Mutating a nanobody against a DsrE family protein

The target is a DsrE family protein, or possibly one domain of it, and the binder is a 114-residue nanobody.

Target sequence: MSSKLLVIIASGERETARTGLMYARNALRNGWMEDVKVVFFGPSESLVVEDDEVAGMARDVALAGESFACKAISDREGLSEGIGRLGVKVEYVGSIISNLIKDGYAPMVW

Starting nanobody: DVQLQESGGGLVQAGGSLRLSCAASGSTSSIIIMGWWRQAPGKEREFVARINRGGFTGLADSVKGRFTISIDSAENTLALQMNRLKPEDTAVYYCFALDDDVYWGQGTQVTVSS

Structure prediction before any mutation:
């Protein structure tokens, strides 16, 4: 059973995104999982820049691990600088997600 | 409050090694994560490595296989062993510690020449 977690935050719905980020943050901080990677992929990329609480949670998660946001969406929407300031890497995430799953990260989507 | 002091930075040729240290003092018993971030000139800070109380480590993909993070809990000293250094590893390296708050060191310069 995998002890490595890939948390994909896709939703632009604030409470859904918050819940996923809360779990990711706690799993990292409490050592519940060997590693947690977080990827923002979808409407969440606007939300994470626009909502101060979600931004703060994203910063907290990015502090203790690698976090990514989709470059195609972030660049198109003009969000890349704001996302980068949270400590989140703006990258093309398709291959990143695929390689993490191949490396045994258990995926979950919020 | 937690105070962090880094040491071990410097100039090294590509392919070389450095060992960074970070000594934690003050209210250290509640620290749950320690680690390293780095900032290259003109770039955002990026995650390098962390270690939690359970001893689980996480490293950025760009440094996996080259860097090792460890902690001497008796000395409250975090170490980052950096091997096979590349020019792109040139940055100011910052130690961090996390309890309910985040604490940062002053940073130590690592310069890797080609």

The site on the target includes Leu28, Arg29, Asn30, Ala62, Leu63, Ala64 and Gly84 in helices, Asp35 and Glu66 in strands, and Gly31, Met33, Glu34, Gly65 and Gly87 in loops. Numbering is sequential along each chain and follows no antibody scheme. All structures and binding effects described here are predictions, and none has been measured.

Every mutation is in the nanobody. Each variant is made from, and compared with, the incumbent, the best design up to that point.

The first variant puts tyrosine in place of both Arg50 in CDR2 and Leu98 in CDR3. Arg50 forms a salt bridge with the target's Asp35, rests against its Ala64 and hydrogen-bonds to that alanine's backbone, while Leu98 lies against the target's Arg29 and Leu63. The pair is strongly disfavored by the calculation, and no reliable complex emerges. Lost charge or added bulk could be responsible, but the two mutations cannot be separated.

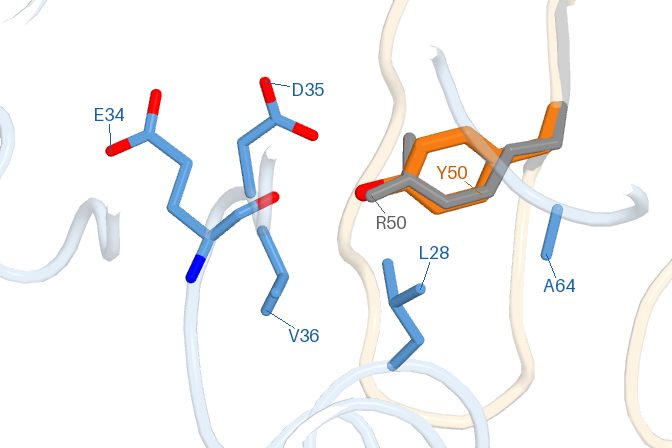
Tyrosine in place of Arg50, overlaid on the earlier pose, with the old side chain gray, the new one orange and target residues including Asp35 and Ala64 blue. Each close-up shows one of several predicted models, with close polar atoms joined by dashes; the text follows the consensus of the predictions, so the two can differ.

Next comes leucine alone in place of Arg50, the partner of the target's Asp35 and Ala64. This variant is far inferior by the score and has no dependable docking arrangement. Leucine can offer neither a salt bridge nor a side-chain hydrogen bond, so hydrophobic contact alone appears insufficient here.

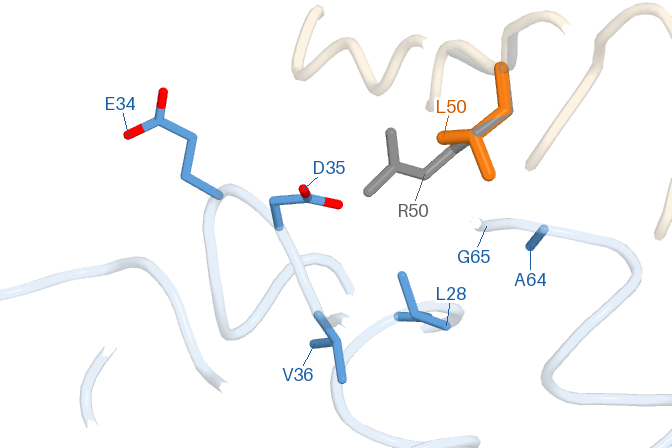
Leucine in place of Arg50, overlaid on the earlier pose near the target's Leu28, Asp35 and Ala64.

Arginine in place of Leu59 alters a CDR2 residue that only grazes the target's Lys37. The score is essentially unchanged, and the incumbent stays. The arginine also just brushes Lys37, which suggests that the position is too peripheral for its charge to matter much.

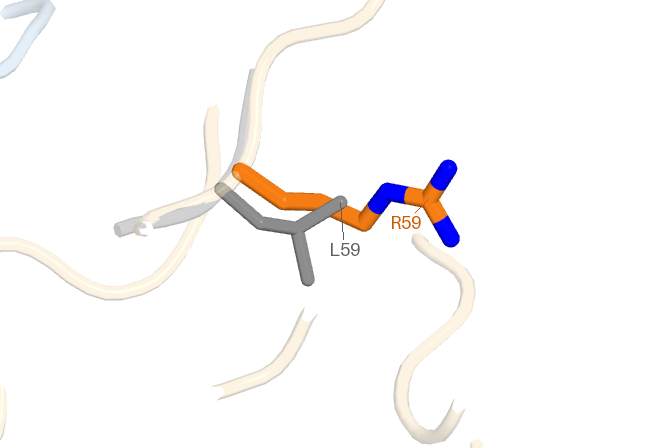
Arginine in place of Leu59, with no target residue near enough to be drawn.

Alanine in place of Leu98 shortens the CDR3 side chain that meets the target's Arg29 and Leu63. The mutation is computed to be favorable, and this variant becomes the incumbent. Alanine makes only faint contact with those residues, but the backbone of the neighboring nanobody residue Asp99 gains a hydrogen bond to Arg29. Leucine's particular shape may have kept the loop from settling against the target.

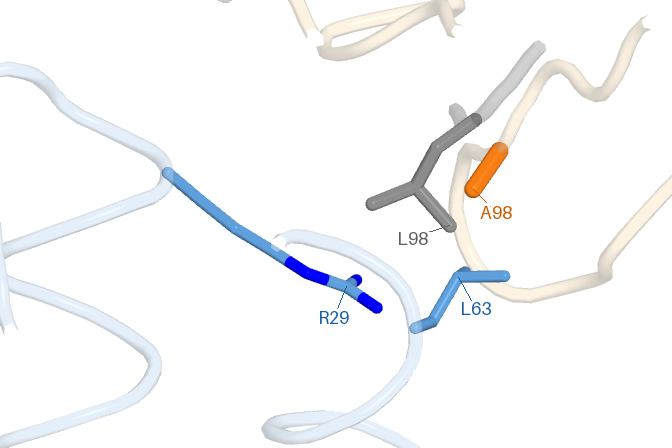
Alanine in place of Leu98, beside the target's Arg29 and Leu63.

With Ala98 carried forward, lysine goes in place of Phe96, a CDR3 residue lying against the target's Leu63. The calculation heavily disfavors it and cannot place the nanobody with confidence. Phe96 belongs to a hydrophobic cluster around Leu63, along with the nanobody's Trp37, Val102 and Trp104, and trading its ring for a charged chain probably disrupts that cluster.

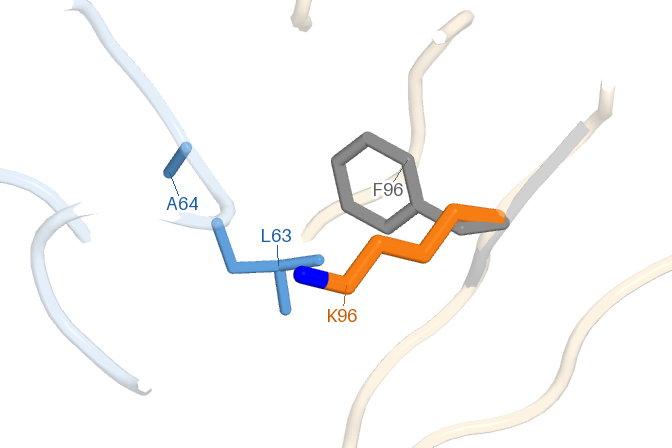
Lysine in place of Phe96, overlaid on the earlier pose near the target's Leu63 and Ala64.

Glycine in place of Val102 removes another CDR3 side chain that touches the target's Leu63. The result is far inferior by the score, and the binding geometry becomes uncertain. Glycine may leave a gap beside the leucine, and its flexibility could also loosen the loop.

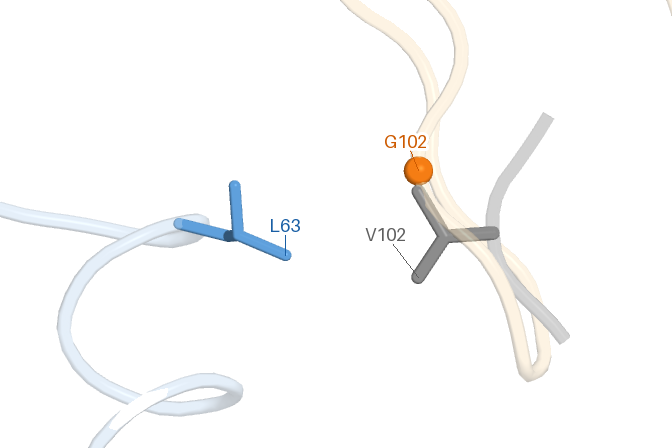
Glycine in place of Val102, next to the target's Leu63.

In CDR2, arginine is tried in place of Asn52, which hydrogen-bonds to the backbone of the target's Leu28 and contacts its Arg29. This is computed to be highly unfavorable, with no trustworthy model of the complex. A long, positive side chain may be hard to fit so close to the target's helix and its own arginine.

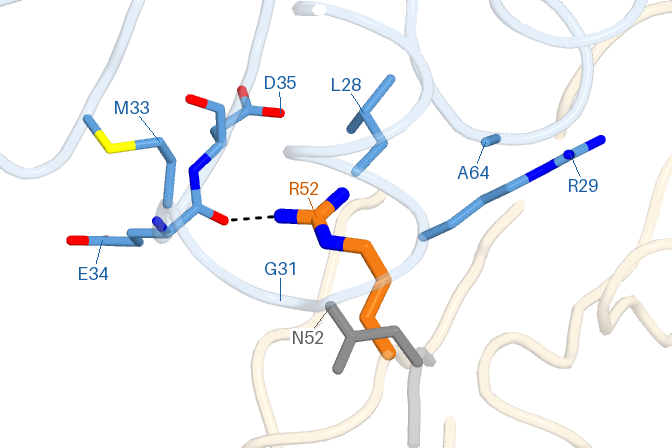
Arginine in place of Asn52, with target residues including Leu28, Arg29 and Asp35.

Tryptophan in place of Phe56 enlarges the CDR2 ring that covers the target's Gly31, Met33 and Glu34. The calculation is about neutral, so phenylalanine is kept. Tryptophan still reaches Gly31 and Glu34, though not Met33. Either flat ring seems able to lie along this loop, and the extra size brings no evident benefit.

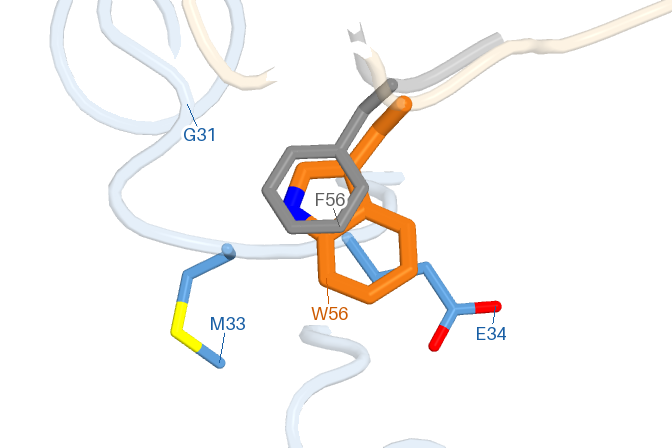
Tryptophan in place of Phe56, beside the target's Gly31, Met33 and Glu34.

A double variant has methionine in place of Ile32 and leucine in place of Phe96. Ile32, in CDR1, leans on the target's Arg29, and Phe96 on its Leu63. Together the mutations are strongly disfavored by the calculation, leaving no credible bound arrangement. Both keep a hydrophobic side chain, so shape probably matters at one position or both.

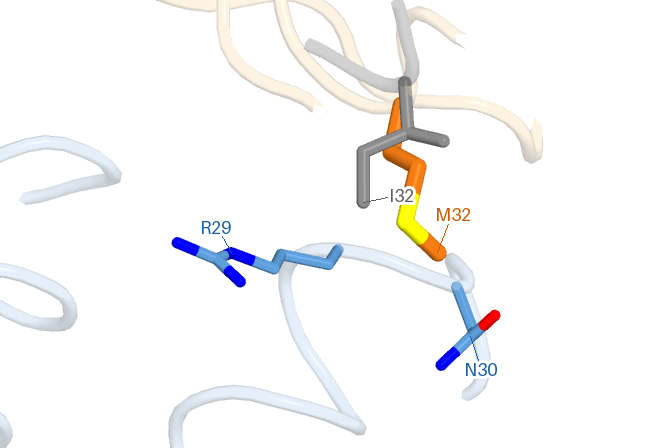
Methionine in place of Ile32, near the target's Arg29 and Asn30.

Another pairing puts glutamate in place of Ile32 and asparagine in place of Arg50. Ile32 contacts the target's Arg29, while Arg50 now touches its Leu28 and Ala64 and pairs with its Asp35. This variant is far inferior by the score and cannot be docked reliably. Glutamate might in principle attract Arg29, but any such benefit is hidden. The short, neutral asparagine could explain the loss, though it is not tested alone.

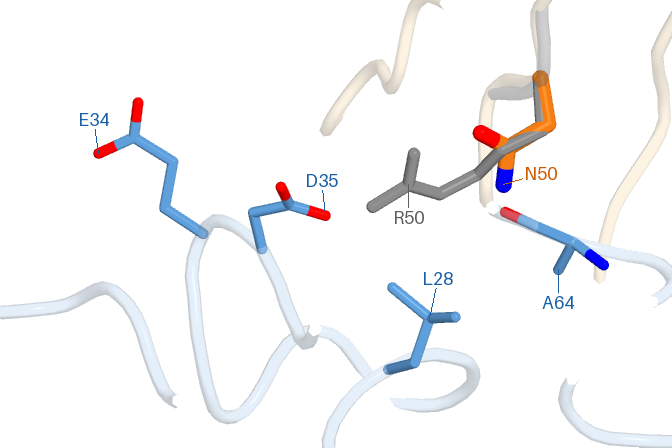
Asparagine in place of Arg50, overlaid on the earlier pose near the target's Leu28, Asp35 and Ala64.

Leucine in place of Phe56 removes the ring spanning the target's Gly31, Met33 and Glu34. The mutation is computed to be very unfavorable, and the nanobody's placement is left in doubt. Since tryptophan is tolerated, the loop seems to need a broad aromatic face that a branched aliphatic chain cannot supply.

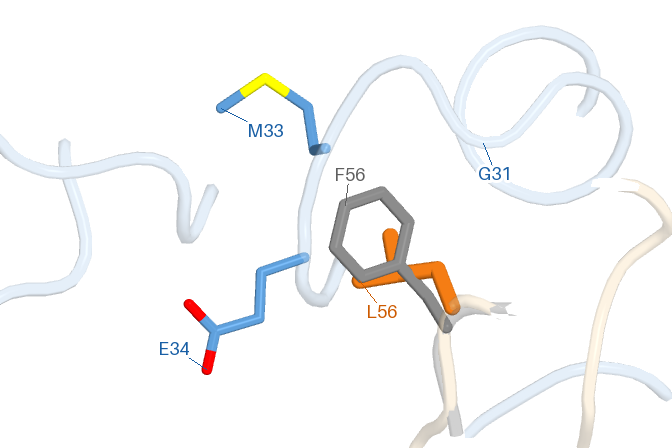
Leucine in place of Phe56, with the target's Gly31, Met33 and Glu34.

Isoleucine in place of Val102 adds one carbon to a side chain touching the target's Leu63. The score hardly moves, and valine stays. Isoleucine preserves the Leu63 contact. Taken with the glycine result, this suggests that a branched hydrophobic residue is useful here and that valine is already large enough.

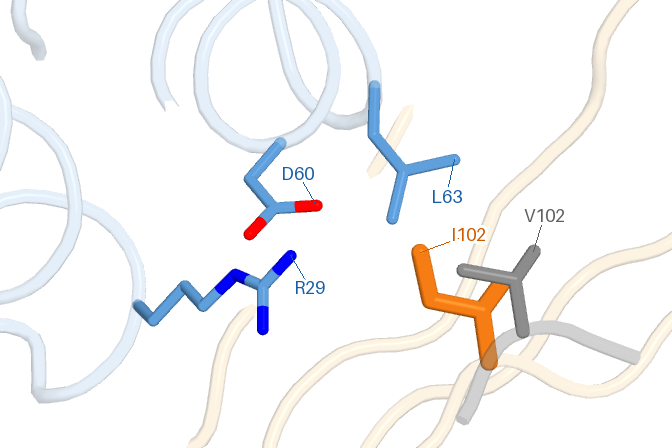
Isoleucine in place of Val102, near the target's Arg29, Asp60 and Leu63.

Valine in place of Arg50 is then combined with isoleucine in place of Phe96. The arginine engages the target's Leu28, Asp35 and Ala64, and the phenylalanine its Leu63. The calculation disfavors the combination by a wide margin and yields no convincing complex. A salt bridge and an aromatic ring are removed together, and either loss might suffice.

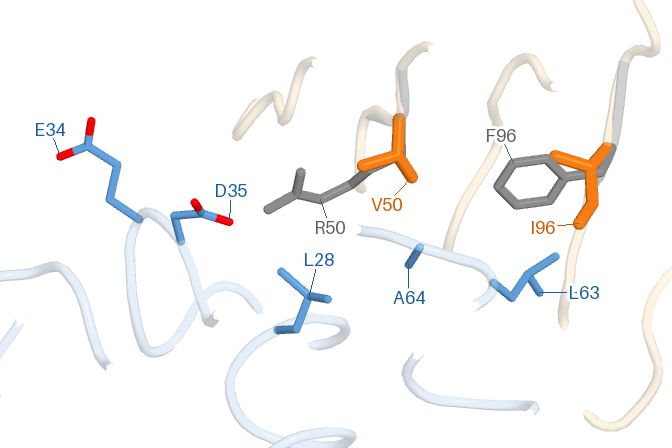
Valine in place of Arg50 and isoleucine in place of Phe96, overlaid on the earlier pose near the target's Asp35, Leu63 and Ala64.

Valine in place of Ile33 trims one carbon from a CDR1 residue that touches the target's Arg29 and Ala64. By the score it is greatly inferior, with no well-defined binding mode. Isoleucine may need its full length to bridge these two target helices, although the contacts alone do not explain so large an effect.

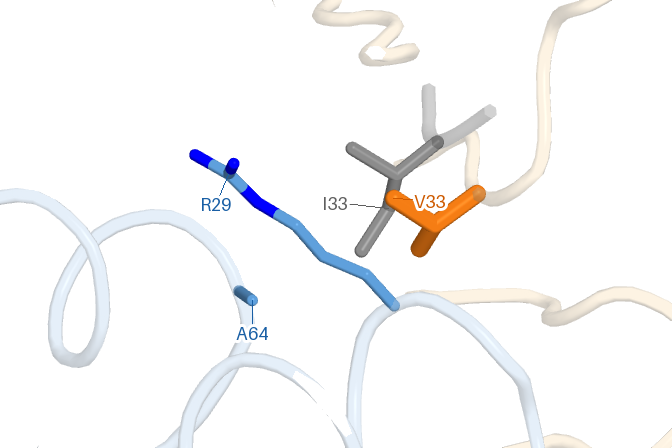
Valine in place of Ile33, with the target's Arg29 and Ala64.

Two CDR2 mutations come together next, threonine in place of Asn52 and lysine in place of Gly54. Asn52 hydrogen-bonds to the target's Leu28 backbone and touches its Arg29, while Gly54 has no consistent contact. The pair is favored by the calculation and gives the new incumbent. Thr52 rests against Leu28 without the hydrogen bond, and Lys54 reaches the target's Gly31. The nanobody's Asp61 also no longer sits close to the like charge of the target's Glu66. A compact residue at 52, a new contact at 54 and less repulsion could each help, and neither mutation can be credited alone.

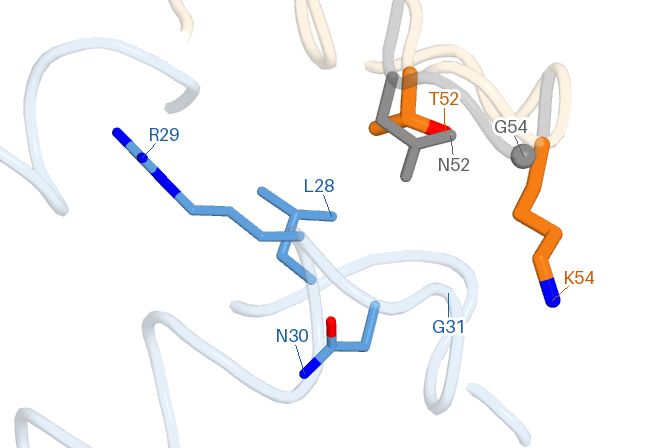
Threonine in place of Asn52 and lysine in place of Gly54, beside the target's Leu28, Arg29, Asn30 and Gly31.

On the incumbent carrying Thr52, Lys54 and Ala98, lysine is put in place of Arg50. The arginine touches the target's Leu28 and Ala64, pairs with its Asp35 and hydrogen-bonds to the Ala64 backbone. The exchange is computed to be strongly unfavorable, and no secure pose is found. Positive charge alone is apparently not enough. Arginine's flat guanidinium group can donate hydrogen bonds to separate partners over a span that lysine's amine probably cannot match.

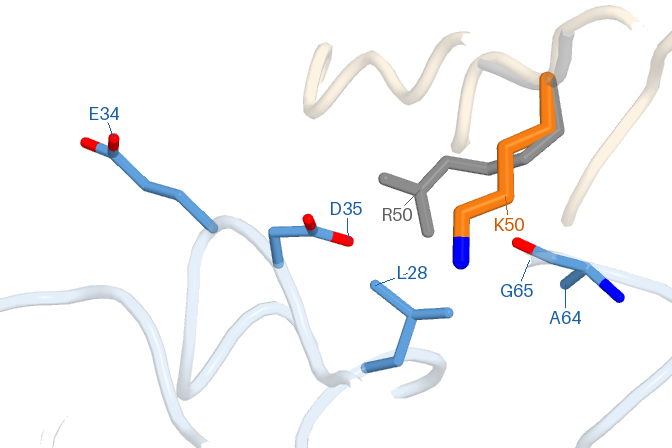
Lysine in place of Arg50, overlaid on the earlier pose near the target's Leu28, Asp35 and Ala64.

Methionine in place of Arg50 offers a long, uncharged chain to the same target residues, Leu28, Asp35 and Ala64. It is far inferior by the score, again without a reliable complex. Read alongside leucine and lysine, this points to a need for arginine's whole combination of reach, charge and hydrogen bonding.

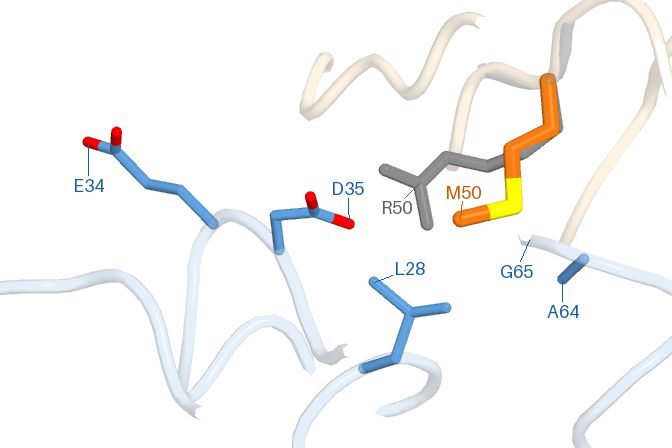
Methionine in place of Arg50, overlaid on the earlier pose near the target's Leu28, Asp35 and Ala64.

Leucine in place of Phe56 returns, now with Thr52 and Lys54 present and the ring still covering the target's Gly31, Met33 and Glu34. The calculation strongly disfavors it. This time the complex can be modelled, and leucine reaches only Gly31. The nanobody's Arg50 and Thr52 both lose contact with the target's Leu28, and its Asp61 is again near the target's Glu66. The ring therefore seems to help seat the rest of CDR2.

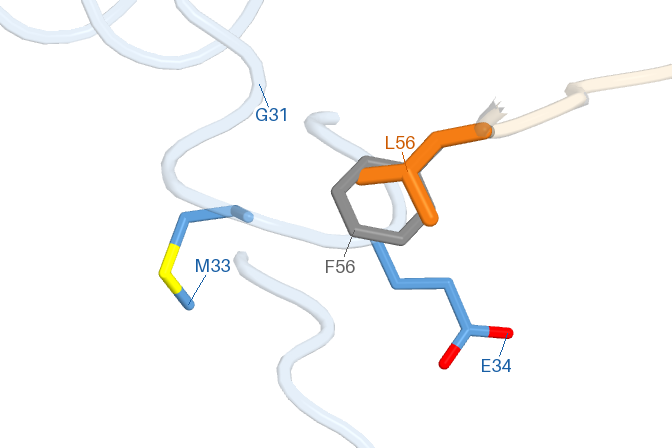
Leucine in place of Phe56, shown with the target's Gly31, Met33 and Glu34.

Isoleucine in place of Ala98 enlarges a CDR3 side chain that only skims the target's Leu63. The variant is superior by the score and becomes the incumbent. Ile98 makes full contact with Leu63, the nanobody's Ile33 gains contact with the target's Leu28 and Arg29, and its Lys54 hydrogen-bonds to the target's Gly31 backbone. The hydrogen bond from the nanobody's Asp99 to Arg29 is lost. Isoleucine branches closer to the backbone than leucine and may fill this space more comfortably, although the two are never compared with the same CDR2.

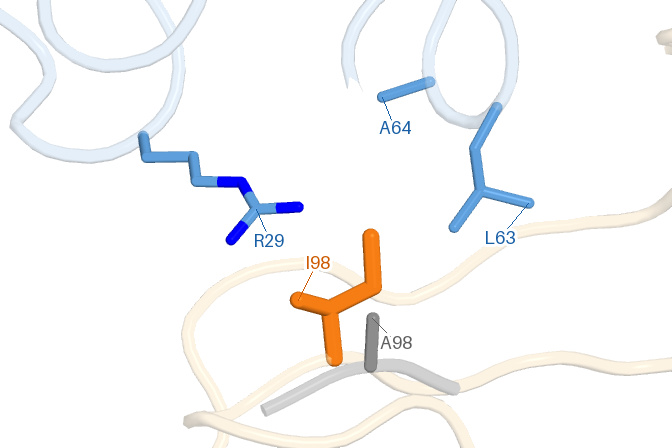
Isoleucine in place of Ala98, beside the target's Arg29, Leu63 and Ala64.

The best design overall thus has threonine in place of Asn52, lysine in place of Gly54 and isoleucine in place of Leu98. It is far superior to the start by the score, and its interface is predicted with confidence.

Final nanobody: DVQLQESGGGLVQAGGSLRLSCAASGSTSSIIIMGWWRQAPGKEREFVARITRKGFTGLADSVKGRFTISIDSAENTLALQMNRLKPEDTAVYYCFAIDDDVYWGQGTQVTVSS

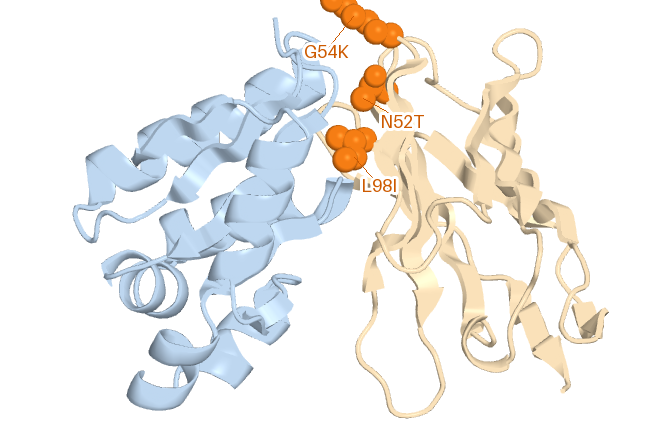
The whole final complex, with the target pale blue, the nanobody pale orange and the side chains that differ from the start as orange spheres.

The predictions favor a binder that surrounds the target's Leu63 with hydrophobic side chains, here Trp37, Phe96, Ile98, Val102 and Trp104. They favor arginine at nanobody position 50, linking the target's Asp35 to its Ala64 backbone, and an aromatic ring at 56 over the target's Gly31, Met33 and Glu34. Isoleucine is preferred at 33, between the target's helices, and Thr52 with Lys54 is favored as a pair against the target's Leu28 and Gly31. The nanobody's Ile32 and Phe47 and the backbone of its Asp61 also meet the target, but their individual contributions are untested.

There appears to be some freedom in the nanobody for arginine at 59, tryptophan at 56 and isoleucine at 102. The predictions argue against replacing Arg50, even with lysine, against shrinking Ile33, Phe56 or Val102, and against lysine at 96 or arginine at 52.